Side-chain changes in a minibinder against an Lrp/AsnC family regulator

The target is an Lrp/AsnC family transcriptional regulator from an Armatimonadota bacterium, and the sequence used may be one domain of it.

Target sequence: MERQILTILEQDARTPASKIAVMLGKSEQVIVNAIEEMQKRGIIRHYKTIVDWDKAGKERVFAFIDVRVTPRKGVGYDEIAREIYKYDAVHSVFLVSGDFDLRVVVEGKTMQEVAFFVAEKLSNLEGVLSTRTNFLLKKYKDGGDIFDDTGEDYRLAVAP

Starting binder, 64 residues: QRTIEEQKIKIKNIIDVRDSLIKLLKSGKLSKEDKEEVKEVLKEIEEFIKEAKEELEKMIEEAQ

The two are predicted to dock like this:
């Protein structure tokens, strides 16, 4: 039952508990109580809205930075990752396999802001051996959400 | 207090950013307007590299 509730909410977090109850053949109170319990346990962390900021008219610049770090005896990658994610510009930090150790995603208002964050902040961190930067040019799908409307026929649509 | 070796690593990492901007300009994936923005950012990064290299020269001179 809990995983079924989570699956429904992951697709639409605004789905009312009454509708979930009908879908699962349960009472509404059982659904409300299960959701509250999952929030208390931290299984449901919080709710977010998925926004298409391009359509909303706000420009955002992203870069993906691969980071190679200095090997350390008895010290993992966690210290460097913590130093990186403290910056508000840092959207994501991942420990990855391959030729690099961390994958960092940075957000800024302009290309200059993002480029200089990498050049001034990341390049300057103790333990960082090398970086490789790739700028995000177009987002097709992210976090399971499609941001590409070209799969729909809108040649006759009124502007965006 | 930054060491000479740390400054060399910093410069290498800034050069990686410069090279990424150059590759972006050559990609054929940018609009005309975006190309001009990236060219201006590239000029600024190249100036930043120059400054970092001048700082390195001073650090080497002060060490010997």
């Amino acid at each position: 039952m809990e995983r079924q509730i989570l699956t429904i909410l992951e697709q639409d977090a605004r789905t009312p508990a009454s509708k979930i109850a009908v879908m699962l053949g349960k009472s509404e109170q059982v659904i409300v109580n299960a959701i509250e319990e999952m929030q208390k346990r931290g299984i449901i962390r919080h709710y977010k809205t998925i926004v298409d900021w391009d359509k909303a008219g706000k420009e955002r610049v992203f870069a993906f930075i691969d980071v190679r770090v200095t090997p350390r005896k008895g010290v993992g990658y966690d210290e460097i990752a913590r130093e990186i994610y403290k910056y508000d510009a840092v959207h994501s930090v991942f420990l990855v396999s391959g030729d690099f150790d961390l994958r960092v995603v940075v957000e800024g208002k302009t290309m200059q802001e993002v480029a200089f964050f990498v050049a001034e902040k990341l390049s300057n961190l103790e333990g960082v051996l090398s970086t490789r930067t790739n700028f995000l040019l177009k987002k097709y799908k992210d976090g399971g959400d499609i941001f590409d409307d070209t799969g729909e026929d809108y040649r006759l649509a009124v502007a965006p | 207090q930054r060491t000479i070796e740390e400054q060399k690593i910093k410069i290498k990492n800034i050069i990686d950013v410069r090279d990424s901007l150059i590759k972006l300009l050559k990609s054929g994936k940018l609009s005309k307007e975006d190309k001009e923005e990236v060219k201006e950012v590239l000029k600024e990064i190249e100036e930043f590299i120059k400054e970092a290299k001048e700082e390195l020269e001073k650090m080497i001179e002060e060490a010997q």

The site comprises a helical stretch of the target from Met111 to Asn124, a strand from Leu129 to Phe135, and nearby loop residues. The binder meets it with two helices joined by a loop. Every structure and outcome described here is computed, not measured. Each round alters the binder and is compared with the running best, initially the starting design.

Round 1. For the variant with phenylalanine in place of Glu33 and leucine in place of Phe48, the predicted binding affinity improves. Glu33, in the binder's loop, has no steady contact, whereas Phe33 packs against the target's Val61, Met111 and Leu137. In the second helix, Leu48 keeps the contacts with the target's Phe116 and Glu120 but gives up Ala119. The binder's Asp16 also gains a hold on the target strand. Covering a hydrophobic patch with the new ring is a plausible source of the gain, though neither change is tested alone. Both are carried forward.

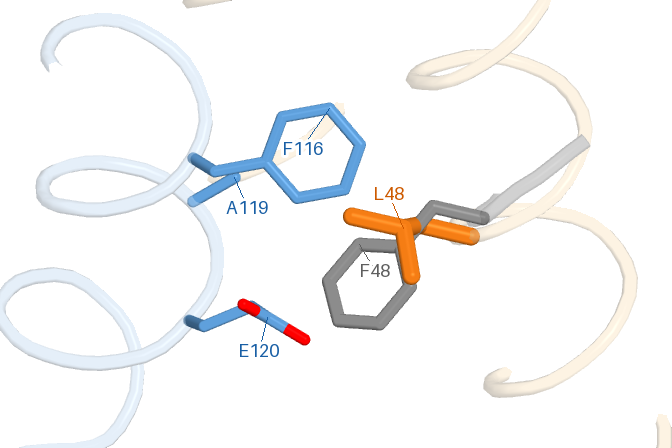
Leucine in place of Phe48 near the target's Phe116, Ala119 and Glu120, with the old side chain gray, the new one orange and target residues blue. The close-ups each come from a single predicted structure, whose polar contacts are dashed; the text counts only contacts that most of the models share.

Round 2. When glutamine is modeled in place of Glu44, the complex is essentially unaffected. Both side chains reach from the second helix to hydrogen-bond with the target's Gln112 and lie against its Phe116, so the negative charge appears dispensable. Glu44 stays.

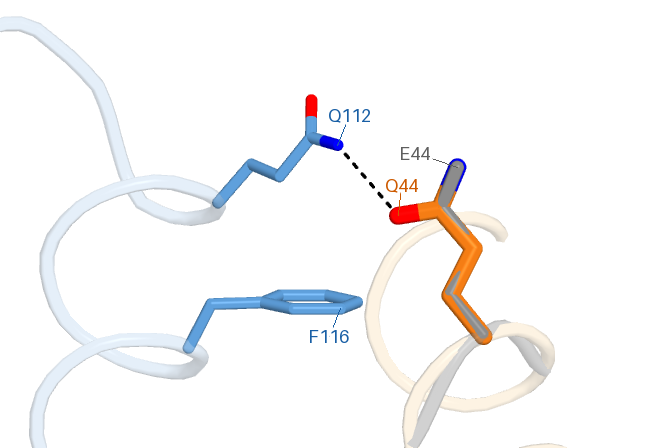
Glutamine in place of Glu44, with the target's Gln112 and Phe116.

Round 3. Tryptophan in place of Leu24 brings a loss in predicted complex formation. Either residue, in the first helix, rests on the target's Leu137. Other contacts along that helix shift: Ser20, for example, gains packing with the target's Phe135 but loses it with Thr133. The large ring may disturb how the helix sits, and the change is dropped.

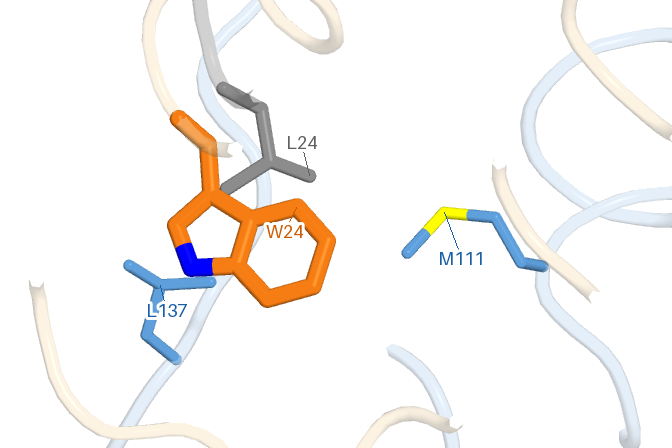
Tryptophan in place of Leu24, with the target's Met111 and Leu137.

Round 4. For the variant with arginine in place of Glu6, the predicted affinity holds steady. Glu6, early in the first helix, lies near the like charge of the target's Glu126. Arginine removes that pairing but only grazes the target's Asn124 and Glu126, which may be why reversing the charge earns nothing. Glu6 is retained.

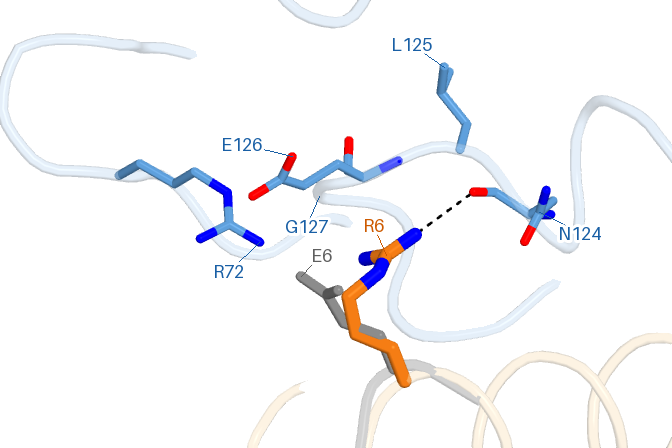
Arginine in place of Glu6, with the target's Arg72, Asn124 and Glu126.

Round 5. Modeling aspartate in place of Glu6 leaves the complex about as stable as before. The shorter acid is no longer close to the target's Glu126 and makes no lasting contact, suggesting that the repulsion costs little. The running best is unchanged.

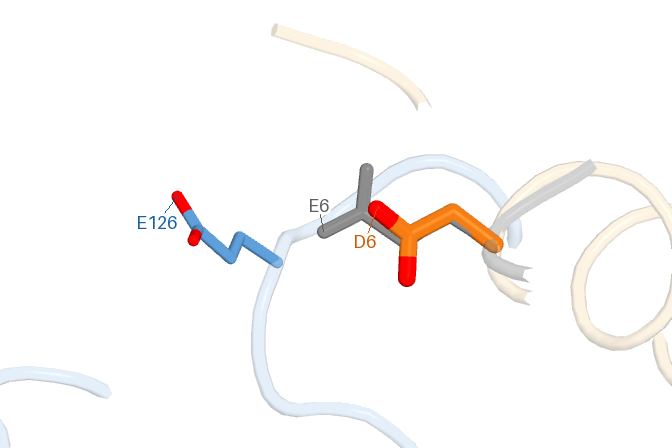
Aspartate in place of Glu6, with the target's Glu126.

Round 6. The predicted consequence of phenylalanine in place of Asp16 is a loss of binding. Asp16, midway along the first helix, packs against the target's Arg132 and hydrogen-bonds to Thr133, including its backbone. The ring lies on the target's Ser130 and Thr131 instead. A bulky, uncharged group probably suits this polar stretch of strand less well than an acid, and Asp16 stays.

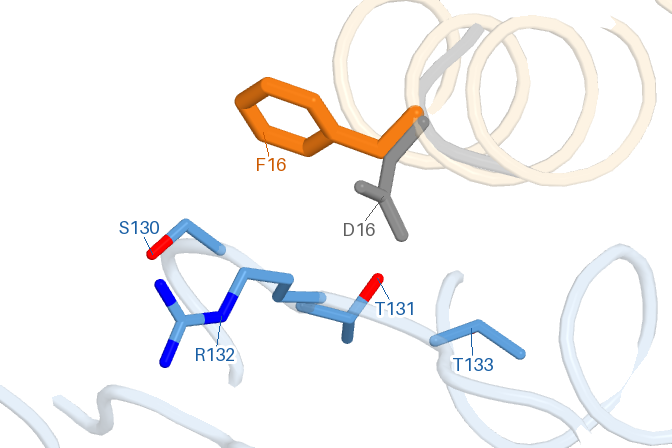
Phenylalanine in place of Asp16, with the target's Ser130, Thr131, Arg132 and Thr133.

Round 7. With alanine in place of Ser20, the predicted affinity improves. Serine, in the first helix, packs on the target's Thr133 and hydrogen-bonds to its backbone. Alanine gives up the bond but touches both Thr133 and Phe135. A small nonpolar group seems to fit better beside the aromatic ring, perhaps helped by alanine's preference for helices. Ala20 joins the running best.

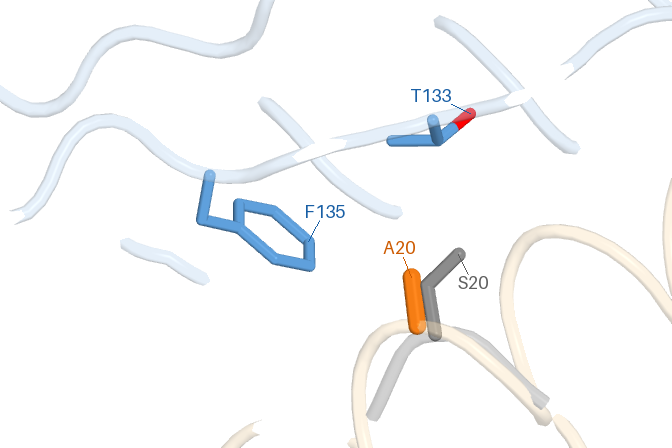
Alanine in place of Ser20, with the target's Thr133 and Phe135.

Round 8. When glutamine in place of Glu44 is modeled again, now alongside Ala20, the complex is unaffected. The hydrogen bond to the target's Gln112 and the packing on Phe116 persist with acid or amide. Glu44 is kept.

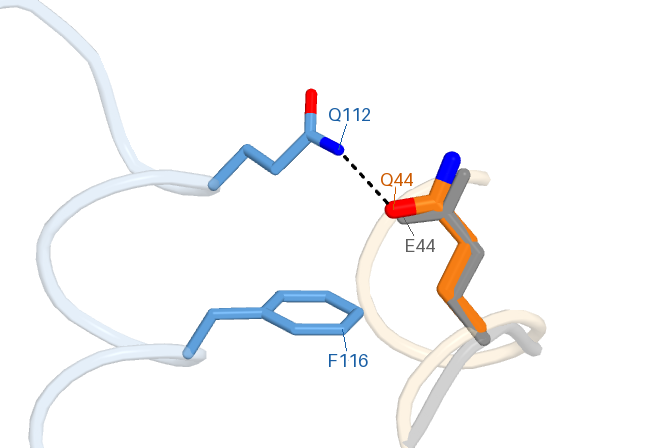
Glutamine in place of Glu44 in the Ala20 design, with the target's Gln112 and Phe116.

Round 9. Glutamine in place of Lys32 makes no clear difference to predicted binding. The loop lysine hydrogen-bonds to the backbone of the target's Arg60, while glutamine only brushes Arg60, Leu136 and Leu137. That bond appears to add little, and the change is not adopted.

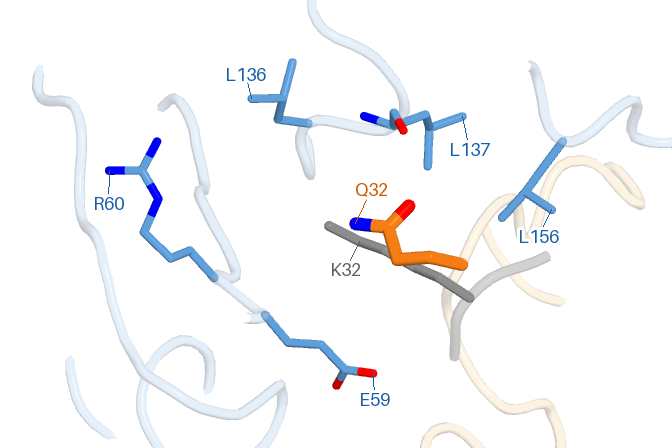
Glutamine in place of Lys32, with the target's Arg60, Leu136 and Leu137.

Round 10. For the variant with tyrosine in place of Phe33 and phenylalanine in place of Leu48, the predicted affinity holds steady. Tyr33 still covers the target's Val61 and Met111, but trades Leu137 for packing and a backbone hydrogen bond at Leu136. Phe48 adds the target's Ala119 and Glu120 to the Phe116 contact. Both positions seem to accept either residue, although opposing effects could cancel. Neither change is kept.

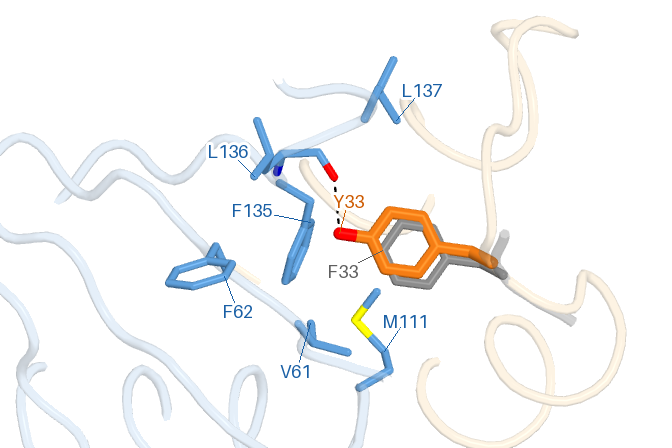
Tyrosine in place of Phe33, with the target's Val61, Met111, Leu136 and Leu137.

Round 11. When glutamates are modeled in place of both Asp16 and Leu21, the complex is strongly destabilized. Glu16 keeps most of the strand contacts but loses the hydrogen bond to the target's Thr131. Glu21, in the first helix, lies against the target's Met111 and Phe135, as leucine does. Burying a charge between these nonpolar residues is the likelier cause, though this round cannot separate the changes. Both are discarded.

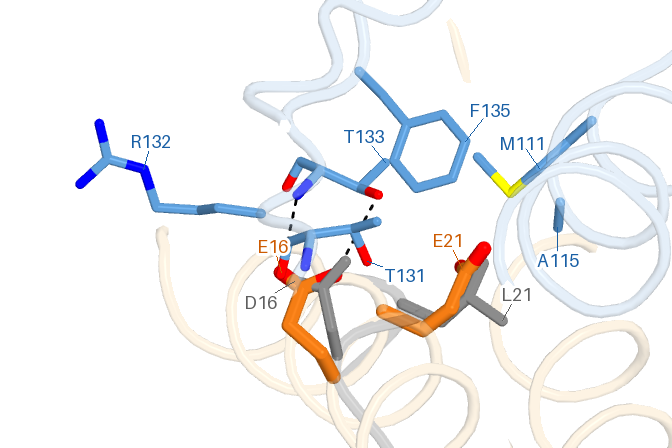
Glutamates in place of Asp16 and Leu21, with the target's Met111, Thr131, Arg132, Thr133 and Phe135.

Round 12. Valine in place of Lys12, together with isoleucine in place of Leu24, has little effect on predicted complex formation. In the first helix, Val12 loses the lysine's packing on the target's Ser130 and its hydrogen bond to the Leu129 backbone. Ile24 settles on the target's Met111 and Phe135, which leucine only skims. The effects may offset each other or both be small. The running best stands.

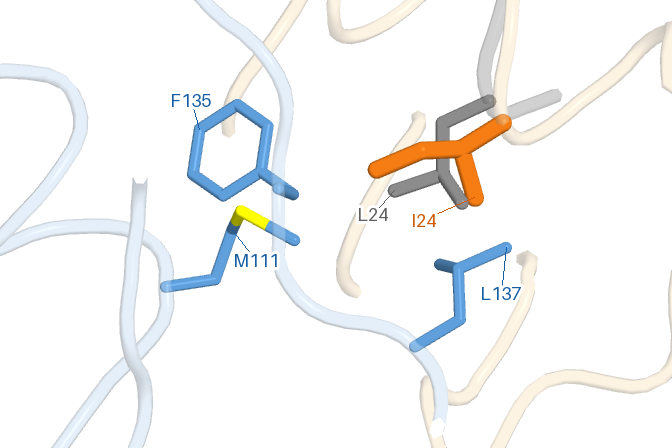
Isoleucine in place of Leu24, with the target's Met111, Phe135 and Leu137.

Round 13. With arginine in place of Lys29, the predicted affinity is about the same. The loop lysine leans on the target's Leu137, which arginine scarcely reaches, so this contact appears minor. Lys29 remains.

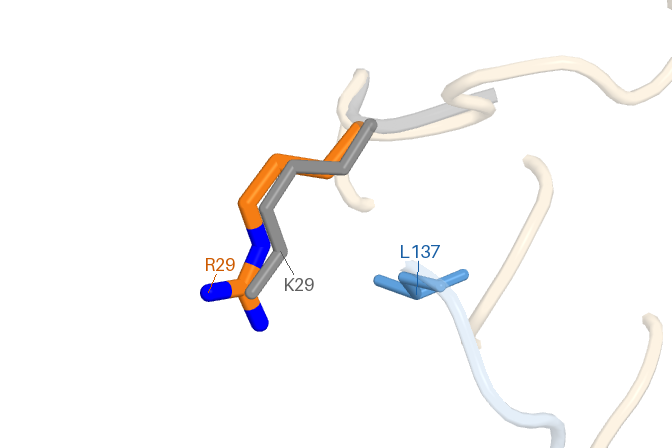
Arginine in place of Lys29, with the target's Leu137.

Round 14. When arginine is modeled in place of Lys10, the complex is unaffected. At this first-helix position, packing on the target's Asn124 gives way to a hydrogen bond with it, while the binder's Leu48 loses touch with the target's Phe116. Either long, basic side chain seems adequate, and Lys10 stays.

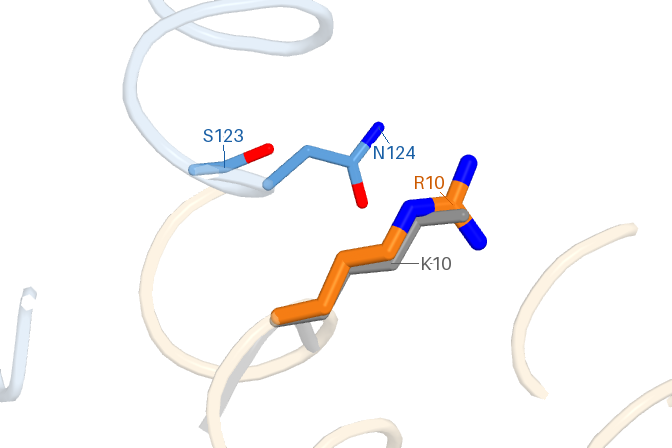
Arginine in place of Lys10, with the target's Ser123 and Asn124.

Round 15. Phenylalanine in place of Leu21 brings a large loss in predicted binding. The ring keeps the contacts with the target's Met111 and Phe135 and adds Ala115. However, the binder's Val17 comes away from the target's Ala119, and the binder's Ile45 from Ala115 and Phe116. The ring probably overfills the space and props the neighboring side chains off the target helix. Leu21 is retained.

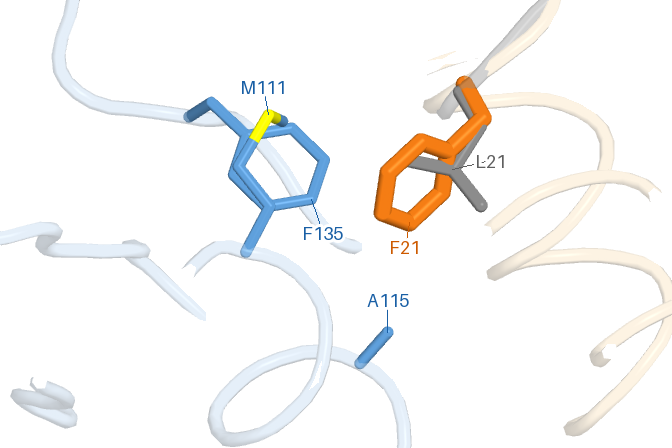
Phenylalanine in place of Leu21, with the target's Met111, Ala115 and Phe135.

Round 16. For the variant with leucine in place of Ala20 and tyrosine in place of Leu48, the predicted affinity declines sharply. Leu20 adds the target's Asn134 to its contacts, and Tyr48 adds Ala119 and Glu120. Meanwhile, the binder's Asn13 loses the target's Ser123, and its Asp16 loses Thr131. Since a ring at position 48 is tolerated in round 10, crowding at position 20 is the likelier explanation, but the tyrosine hydroxyl cannot be excluded. Both changes are dropped.

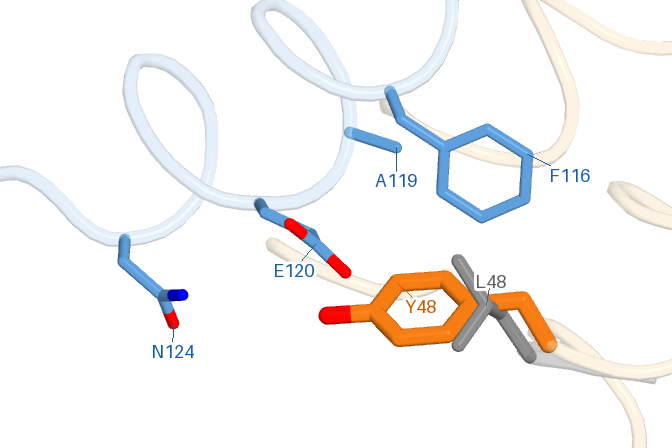
Tyrosine in place of Leu48, with the target's Phe116, Ala119, Glu120 and Asn124.

Round 17. When glutamate alone is modeled in place of Asp16, the complex is about as stable as before. Glu16 retains only packing on the target's Thr131, so the aspartate's hydrogen bonds appear inessential. The cost of phenylalanine here may therefore reflect its bulk or lack of charge. The result also points to Glu21 as the main liability in round 11. Asp16 is kept.

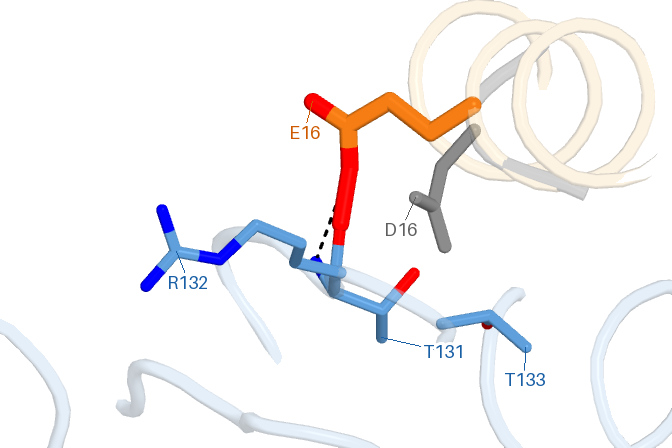
Glutamate in place of Asp16, with the target's Thr131, Arg132 and Thr133.

Round 18. The predicted consequence of isoleucine in place of Asn13 is a gain in binding. Asparagine, in the first helix, packs on the target's Ser123 and Ser130 and hydrogen-bonds to the Thr131 backbone. Isoleucine forgoes the bond and packs against all of these residues, while the binder's Lys10 gains contact with the target's Ser123 and a hydrogen bond to Asn124. A branched nonpolar side chain probably fills the space between target helix and strand better. Ile13 is carried forward.

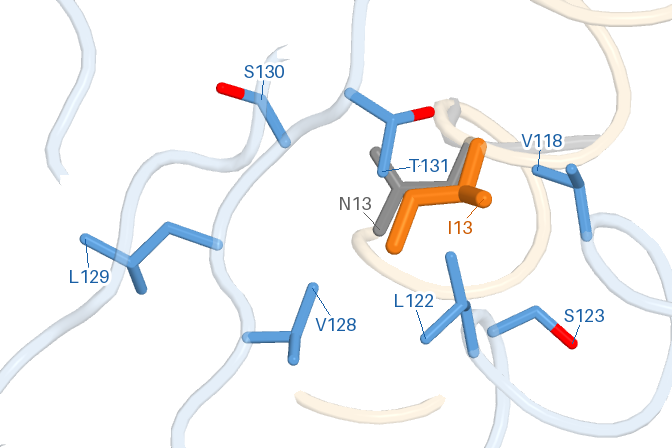
Isoleucine in place of Asn13, with the target's Val118, Leu122, Ser123, Ser130 and Thr131.

The overall best design combines Ile13, Ala20, Phe33 and Leu48. It is predicted to bind far better than the starting design, and its interface is modeled with confidence.

Final binder: QRTIEEQKIKIKIIIDVRDALIKLLKSGKLSKFDKEEVKEVLKEIEELIKEAKEELEKMIEEAQ

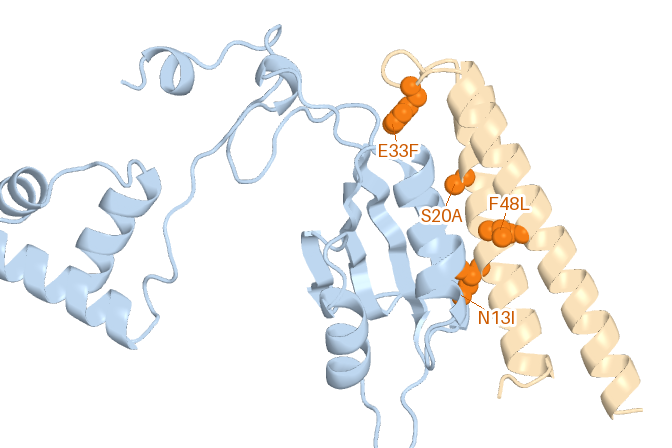
The final complex, with the target pale blue, the binder pale orange and the side chains that differ from the start as orange spheres.

For this target, the predictions favor a closely fitted nonpolar face on the binder's first helix: isoleucine at 13 between the target's helix and strand, alanine at 20 against Thr133 and Phe135, and leucine at 21 against Met111 and Phe135. An aromatic residue at binder position 33 appears to suit the target's Val61 and Met111, and leucine or phenylalanine at 48 its Phe116. The binder's Ile14, Val17, Val41 and Ile45 also line the target helix, but are never varied.

Among the binder's polar positions, the predictions favor an acid at 16, beside the target's Arg132, and are indifferent to the alternatives tried at 6, 10, 29, 32 and 44. They disfavor a charge or a ring at 21, phenylalanine at 16, tryptophan at 24 and probably a large side chain at 20. In these models, a side chain that fits its space tends to count for more than an extra hydrogen bond or added bulk.